The target was a TetR-family transcriptional regulator from Mycobacteriales, possibly a single domain of the protein. The site comprised a loop near its N-terminus, the helix that follows, and nearby helical surfaces.

Target sequence: MGMAEPTDDPPRRLPRGPHRLDPAVVAASQRVRLLDAVVDLVAERGFAPVRVADVIERAGISRKTFYEHFSNKEDCFVSALDYYTQLLDTAVVDAAVAQEAPLDRLRAGYRALLGALAARPALARVYAVAAPEAGQAARERRAAWLESSVRRLRTLYAETIPPTGNGRPELPDHVARAIVGAVDALVVHHLETRGASSLEELVPTVTDVARQLMDARIASPGD

Starting minibinder, 94 residues: MRRRGRVSAREFAEALKRAMGEAPPSSRRDDRRRRRSRRLLRGILRFVEEAAERGESMSRDDVESFLAILAAYSPEEYRPVRRALREVLRSAAR

Predicted complex (target, then binder):
């Protein structure tokens, strides 16, 4: 993997204006700023060299406030991955359910996913690169990312295919995992050779890979 | 002529109110997380309603900052709010 790129995302902050925001809203904004900061720093430097001091300085947040939200940098980073996974899942689901035909749903979901990653290069790098570099935190985050992707793909498949006499058909687990793995590899290669801003160019390719694997007869692992 | 990047505070307030009405009732337990989520949503709504009373608009960035808080703390409300604003946010991005 290449070096982390500088962040070009603007920092998220509360609207300027009246000083009457509820203190709970102010605290929540501080938490989100810490989540954004840790993603940016990990994208730039990898996980290991990042310190809490770096995160609080980047976010403009006190050390006391950091520890009110998180136990350590790993807790902050895992929380950031959970937050961004939910954002990505929401975007994909919203785009897919706006379509009716099965192929259109799949294509819309991948366009939403790849578009969101293109809009946030730091996030793309963290998901694509950070897993091998960050030990247990990276392994847990990569596992969570893969599981969320598998689950959503299987849900979209089930909603697209009408129930049969044996109930609602399901996409086999090993096929869903193969699709997710193939898309991940294509994204990583694209990031290394073309960069994040053009990730949507992959939409036709990943859609076709997913469709063909869904249609294929693939032996189940084990018995 | 057209004010790109702006979202009506009234429209945002209405999306927030609709999301509050769609949340399932908390007949069981609530937990501290759900009470905290509702407090956050109400605090955001109060701020946005004051802007709406003044006839103000909000930048897309300001709306996204509040949506980021909802996503972090109120995921049940985040999705309906985001959905209700989909067209408005798409227009504001242009």
């Amino acid at each position: 993997m290449g070096m982390a790129e500088p962040t070009d995302d603007p920092p998220r902050r509360l609207p300027r204006g009246p000083h009457r925001l509820d203190p709970a809203v102010v605290a929540a904004s501080q938490r989100v700023r810490l989540l954004d900061a840790v993603v940016d720093l990990v994208a730039e430097r990898g996980f290991a060299p990042v310190r809490v001091a770096d995160v609080i300085e980047r976010a403009g947040i006190s050390r006391k406030t950091f520890y009110e939200h998180f136990s350590n940098k790993e807790d902050c980073f895992v929380s950031a991955l959970d937050y961004y996974t939910q954002l990505l899942d929401t975007a994909v689901v919203d785009a897919a359910v706006a379509q009716e035909a099965p192929l259109d749903r799949l294509r819309a979901g991948y366009r939403a996913l790849l578009g969101a990653l293109a809009a946030r290069p730091a996030l793309a790098r963290v998901y694509a690169v950070a897993a091998p570099e960050a030990g247990q935190a990276a392994r847990e985050r990569r596992a969570a990312w893969l599981e969320s992707s598998v689950r959503r793909l299987r849900t979209l498949y089930a909603e697209t295919i009408p129930p049969t006499g044996n109930g609602r058909p399901e996409l086999p687990d090993h096929v869903a995992r193969a699709i997710v793995g193939a898309v991940d590899a294509l994204v990583v290669h694209h990031l290394e050779t073309r960069g994040a801003s053009s990730l949507e160019e992959l939409v036709p390719t990943v859609t076709d890979v997913a469709r063909q694997l869904m249609d294929a007869r693939i032996a189940s692992p084990g018995d | 002529m057209r004010r790109r990047g702006r979202v009506s505070a009234r429209e945002f307030a209405e999306a927030l109110k609709r999301a509050m009405g769609e949340a399932p009732p908390s007949s069981r337990r609530d937990d501290r997380r759900r009470r905290r989520s509702r407090r956050l949503l109400r605090g955001i709504l109060r701020f946005v309603e004051e802007a709406a009373e003044r006839g103000e608009s909000m930048s897309r960035d300001d709306v996204e900052s509040f949506l980021a808080i909802l996503a972090a703390y109120s995921p049940e409300e985040y999705r309906p709010v985001r959905r209700a604003l989909r067209e408005v946010l798409r227009s504001a991005a242009r």

All structures and binding effects described here were computed, not measured. Each candidate was built from the parent sequence, meaning the best design up to that point, and compared with it.

## Candidate 1: E64N and I69K

E64N with I69K greatly reduced predicted target engagement, and the complex could not be modelled reliably. Binder E64 had only grazed target R12, whereas I69, in helix 3, had rested against target A28 and S29. Burying a charged lysine there may have been costly, though its effect could not be separated from that of E64N.

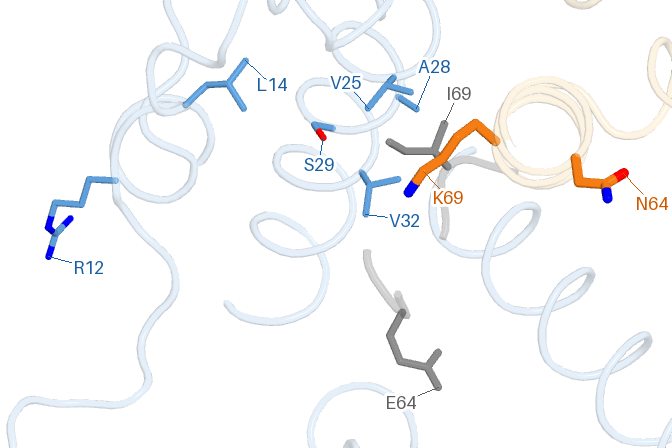
I69K and E64N near target R12, A28 and S29, with old side chains in gray, new ones in orange and target residues in blue. In every panel, a dashed line is a polar contact in that particular model; the description keeps to bonds found in a majority of the models.

## Candidate 2: E64R and R79K

E64R and R79K yielded a looser predicted binder. The new R64 formed a salt bridge with target D8 and lay against P11. In helix 4, however, K79 only brushed target T90, which the arginine had leaned on, and binder L40 lost target A24. The added salt bridge apparently did not offset the lost packing.

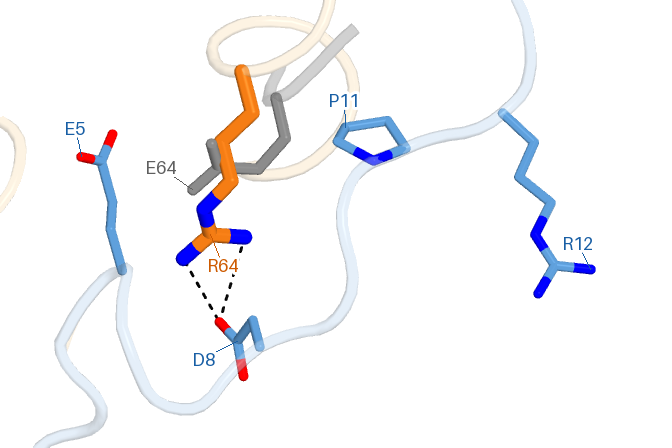
E64R with target D8, P11 and R12.

## Candidate 3: L40Q and A68D

L40Q with A68D brought a large loss of predicted affinity and left no dependable binding geometry. Binder L40, in helix 2, had covered target A24, V25 and A28, while A68 sat at the edge of target R12, V32 and Y83. Both replacements put polar groups beside largely nonpolar surface, where shedding water was probably unfavorable.

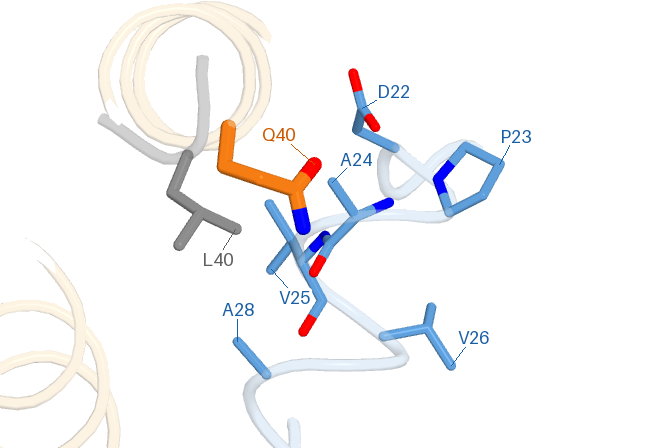
L40Q, overlaid on the parent's pose, with target A24, V25 and A28.

## Candidate 4: D62W and Y73E

With D62W and Y73E, predicted engagement fell. Binder W62 touched target P15 just as the aspartate had, finding no new partner for its large ring. E73 kept target A28 but gave up the tyrosine's packing and hydrogen bond with R31, without forming a salt bridge instead. Binder I69 gained target V32, while R39 and L40 lost their hold around target D22 and A24.

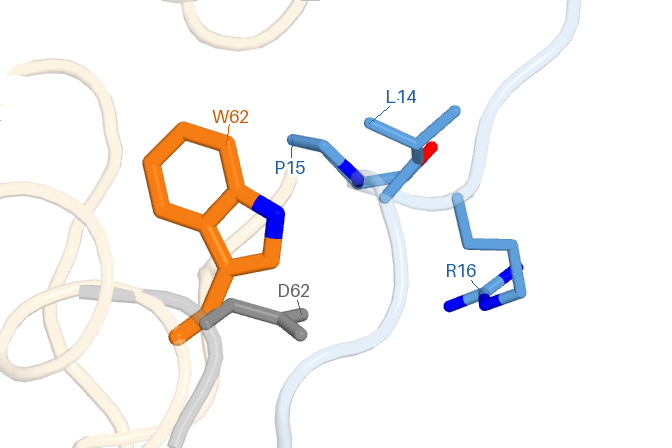
D62W with target L14, P15 and R16.

## Candidate 5: F66Y and R83I

F66Y and R83I produced a much looser predicted binder whose placement was uncertain. Binder F66 had nestled against target P15 and L21, a greasy spot that may have offered no partner for a hydroxyl. Isoleucine at binder position 83 could not keep the arginine's salt bridge to target D94. Either change could have contributed.

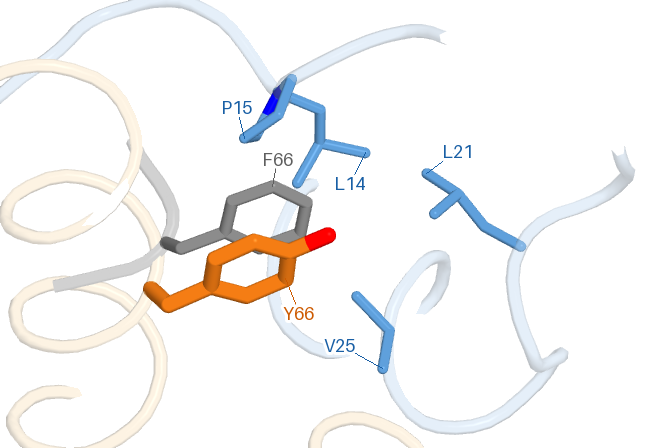
F66Y with target P15, L21 and V25.

## Candidate 6: E64K and F66Y

Pairing E64K with F66Y caused a steep loss of predicted affinity, again without a credible model of the complex. E64K put a positive charge near target R12. The recurrence of F66Y suggested that target P15 and L21 suited an unadorned phenyl ring, although that replacement was never tested alone.

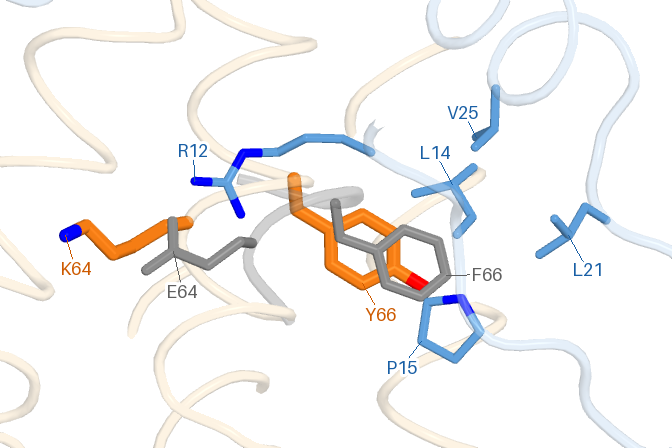
F66Y and E64K with target R12, P15 and L21.

## Candidate 7: I44A and R79Y

I44A with R79Y sharply reduced predicted engagement, and no trustworthy pose emerged. Alanine was probably too short to reach target V25 as binder I44 had. R79Y also swapped a flexible, charged side chain for a rigid ring beside target T90.

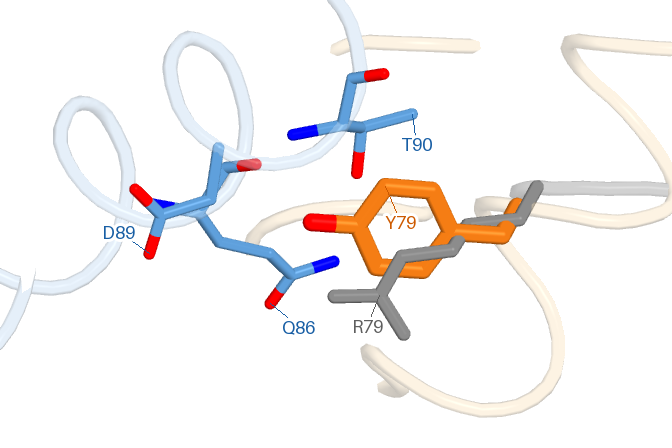
R79Y, overlaid on the parent's pose, with target Q86, D89 and T90.

## Candidate 8: F47V and I69Q

F47V and I69Q gave a far looser predicted binder that could not be docked with confidence. Valine removed the helix 2 ring that had met target P15 and L21, and glutamine brought a polar amide to target A28 and S29. Thinning both hydrophobic contacts at once plausibly explained the drop.

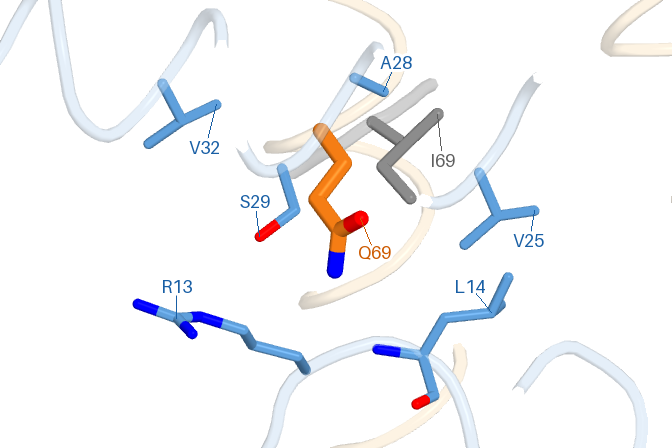
I69Q with target A28, S29 and V32.

## Candidate 9: L40F and Y73Q

L40F with Y73Q led to a loss of predicted affinity. Binder F40 retained target V25 and A28 but not A24, and Q73 merely skimmed target A28 and R31. Elsewhere, binder R39 lost its salt bridge to target D22, F66 lost target L21, and R36 approached the like-charged target R31. As with Y73E, a polar side chain did not reproduce the ring's contacts.

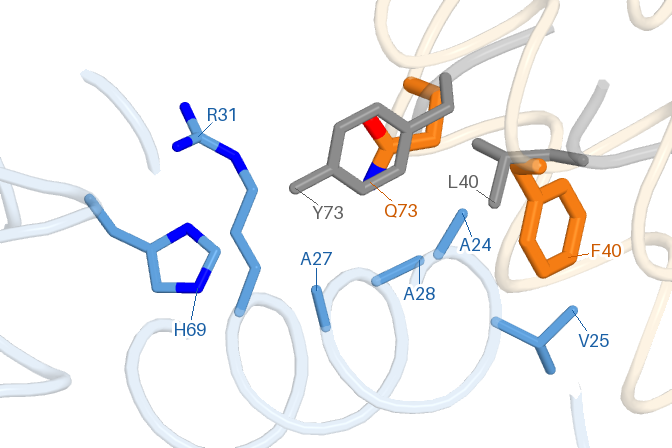
L40F and Y73Q with target V25, A28 and R31.

## Candidate 10: G43W and R79T

Predicted engagement dropped greatly with G43W and R79T. Binder W43 reached target L21, D22 and V25, but binder F47 and F66 both lost L21, suggesting that the tryptophan crowded them out. The short T79 no longer reached target T90. New contacts elsewhere, including binder I69 with target L14, did not compensate.

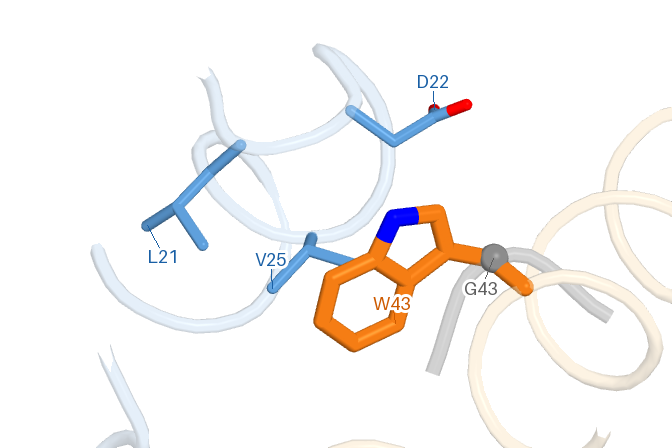
G43W with target L21, D22 and V25.

## Candidate 11: F47Y and I69L

F47Y and I69L yielded a tighter predicted binder, which became the parent sequence. Binder Y47 kept target L21, traded P15 for H19, and hydrogen-bonded to the backbone of target G17, giving its hydroxyl a partner. L69 stayed nonpolar and added target V32 to A28 and S29. Binder R86 also met target V97, while R39 lost target D22 and A24, and L40 lost A24. Either replacement, or both, could have driven the gain.

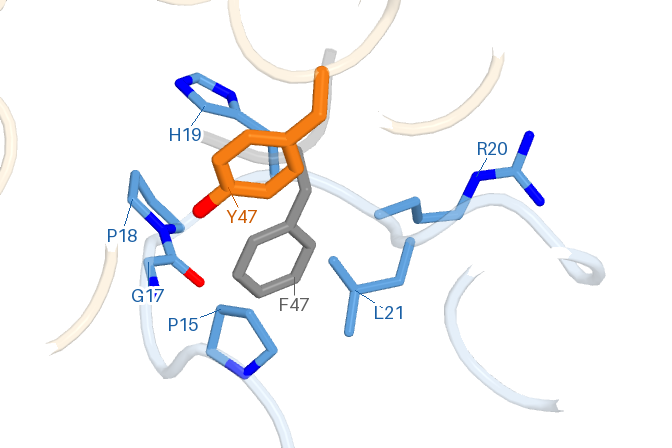
F47Y with target G17, H19 and L21.

## Candidate 12: R86D and R90K

R86D with R90K caused a large loss of predicted affinity. In helix 4, binder R86 had formed a salt bridge with target D94 and touched V97, while R90 had lain against target A98. Neither new residue held a lasting contact, and the aspartate was probably repelled by D94. Binder A71 also lost target Y83 and L87, suggesting that the disturbance spread to helix 3.

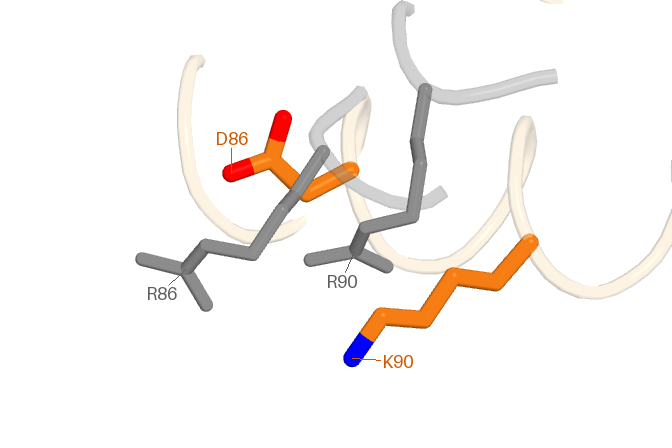
R86D and R90K, with the parent overlaid on the new pose and no target residue near enough to show.

## Candidate 13: R33N and A68Q

R33N with A68Q improved predicted engagement, and both were carried into the parent sequence. Binder Q68 hydrogen-bonded to target R12 and lay against L87. Its length and neutral amide may have suited this mixed surface better than the short, charged aspartate tried earlier. N33 only grazed target R31, though removing a positive charge nearby may have helped. Binder R36 gained a hydrogen bond to the backbone of target E68, and Y78 gained one to target T90 while losing L87.

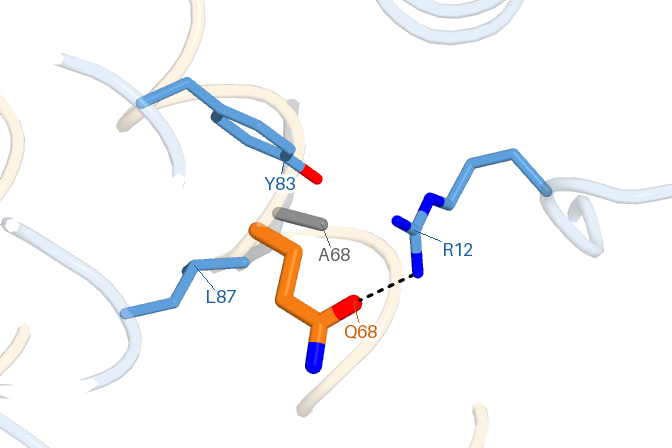
A68Q with target R12, Y83 and L87.

## Candidate 14: K17R and L41M

K17R and L41M gave a binder predicted to be about equivalent to the parent sequence, and were not kept. These conservative replacements, in helices 1 and 2, had no persistent contact with the target before or after.

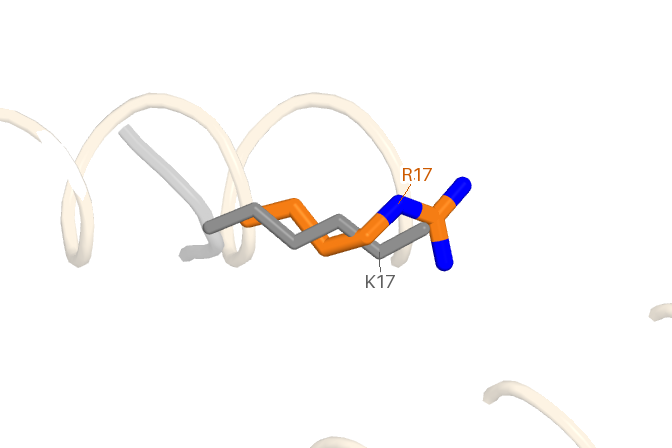
K17R, with no target residue near enough to show.

## Candidate 15: E50R and R54E

E50R with R54E left predicted affinity roughly at parity, so the parent sequence stood. Binder position 50 stayed against target H19, E54 drew away from it, and D62 gained a hydrogen bond to the backbone of target R16. This helix 2 edge seemed tolerant of the charge swap.

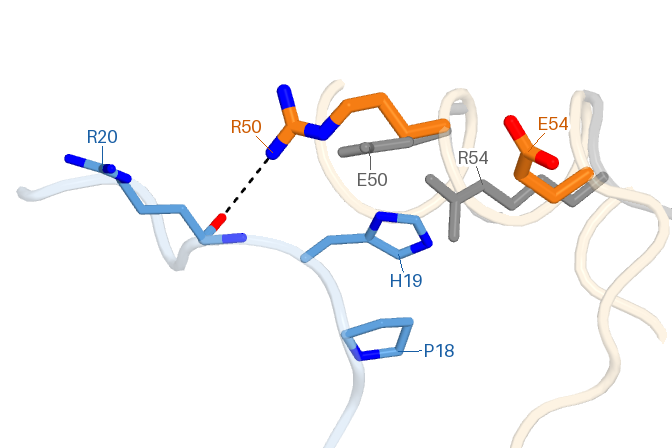
E50R and R54E with target P18, H19 and R20.

## Final design and what the predictions favor

The best design was candidate 13, carrying R33N, F47Y, A68Q and I69L. It had a confidently modelled interface and was predicted to bind far better than the start.

Final sequence: MRRRGRVSAREFAEALKRAMGEAPPSSRRDDRNRRRSRRLLRGILRYVEEAAERGESMSRDDVESFLQLLAAYSPEEYRPVRRALREVLRSAAR

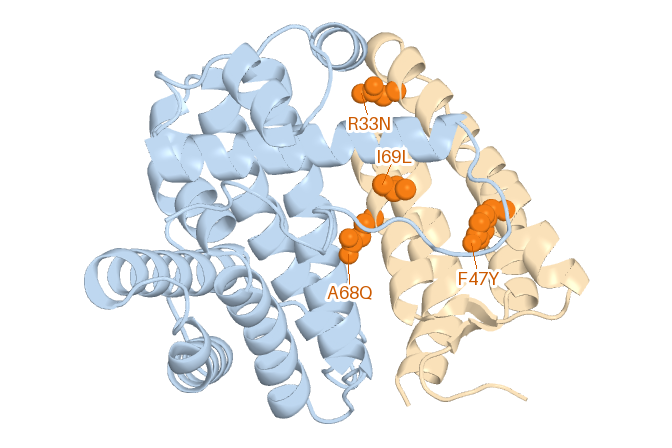
The final complex, with the target in pale blue, the binder in pale orange and side chains that differ from the start as orange spheres.

Because replacements came in pairs, the lessons for single positions remain inferences. The predictions favored a hydrophobic center, with binder L40 and L69 over target V25, A28 and V32, and the rings of Y47 and F66 around target P15, H19 and L21. They also favored tyrosine at binder position 73 against target R31, and a long, neutral polar side chain at 68, spanning target R12 and L87. In helix 4, they favored keeping Y78 and R79 near target Q86 and T90, with arginines such as R82 and R86 facing target D94.

Changes to avoid, on the same predictions, were polar or charged residues at binder positions 40, 69 and 73, smaller side chains at 44 and 47, a hydroxyl at 66, great bulk at 43, and acids at 68 or 86.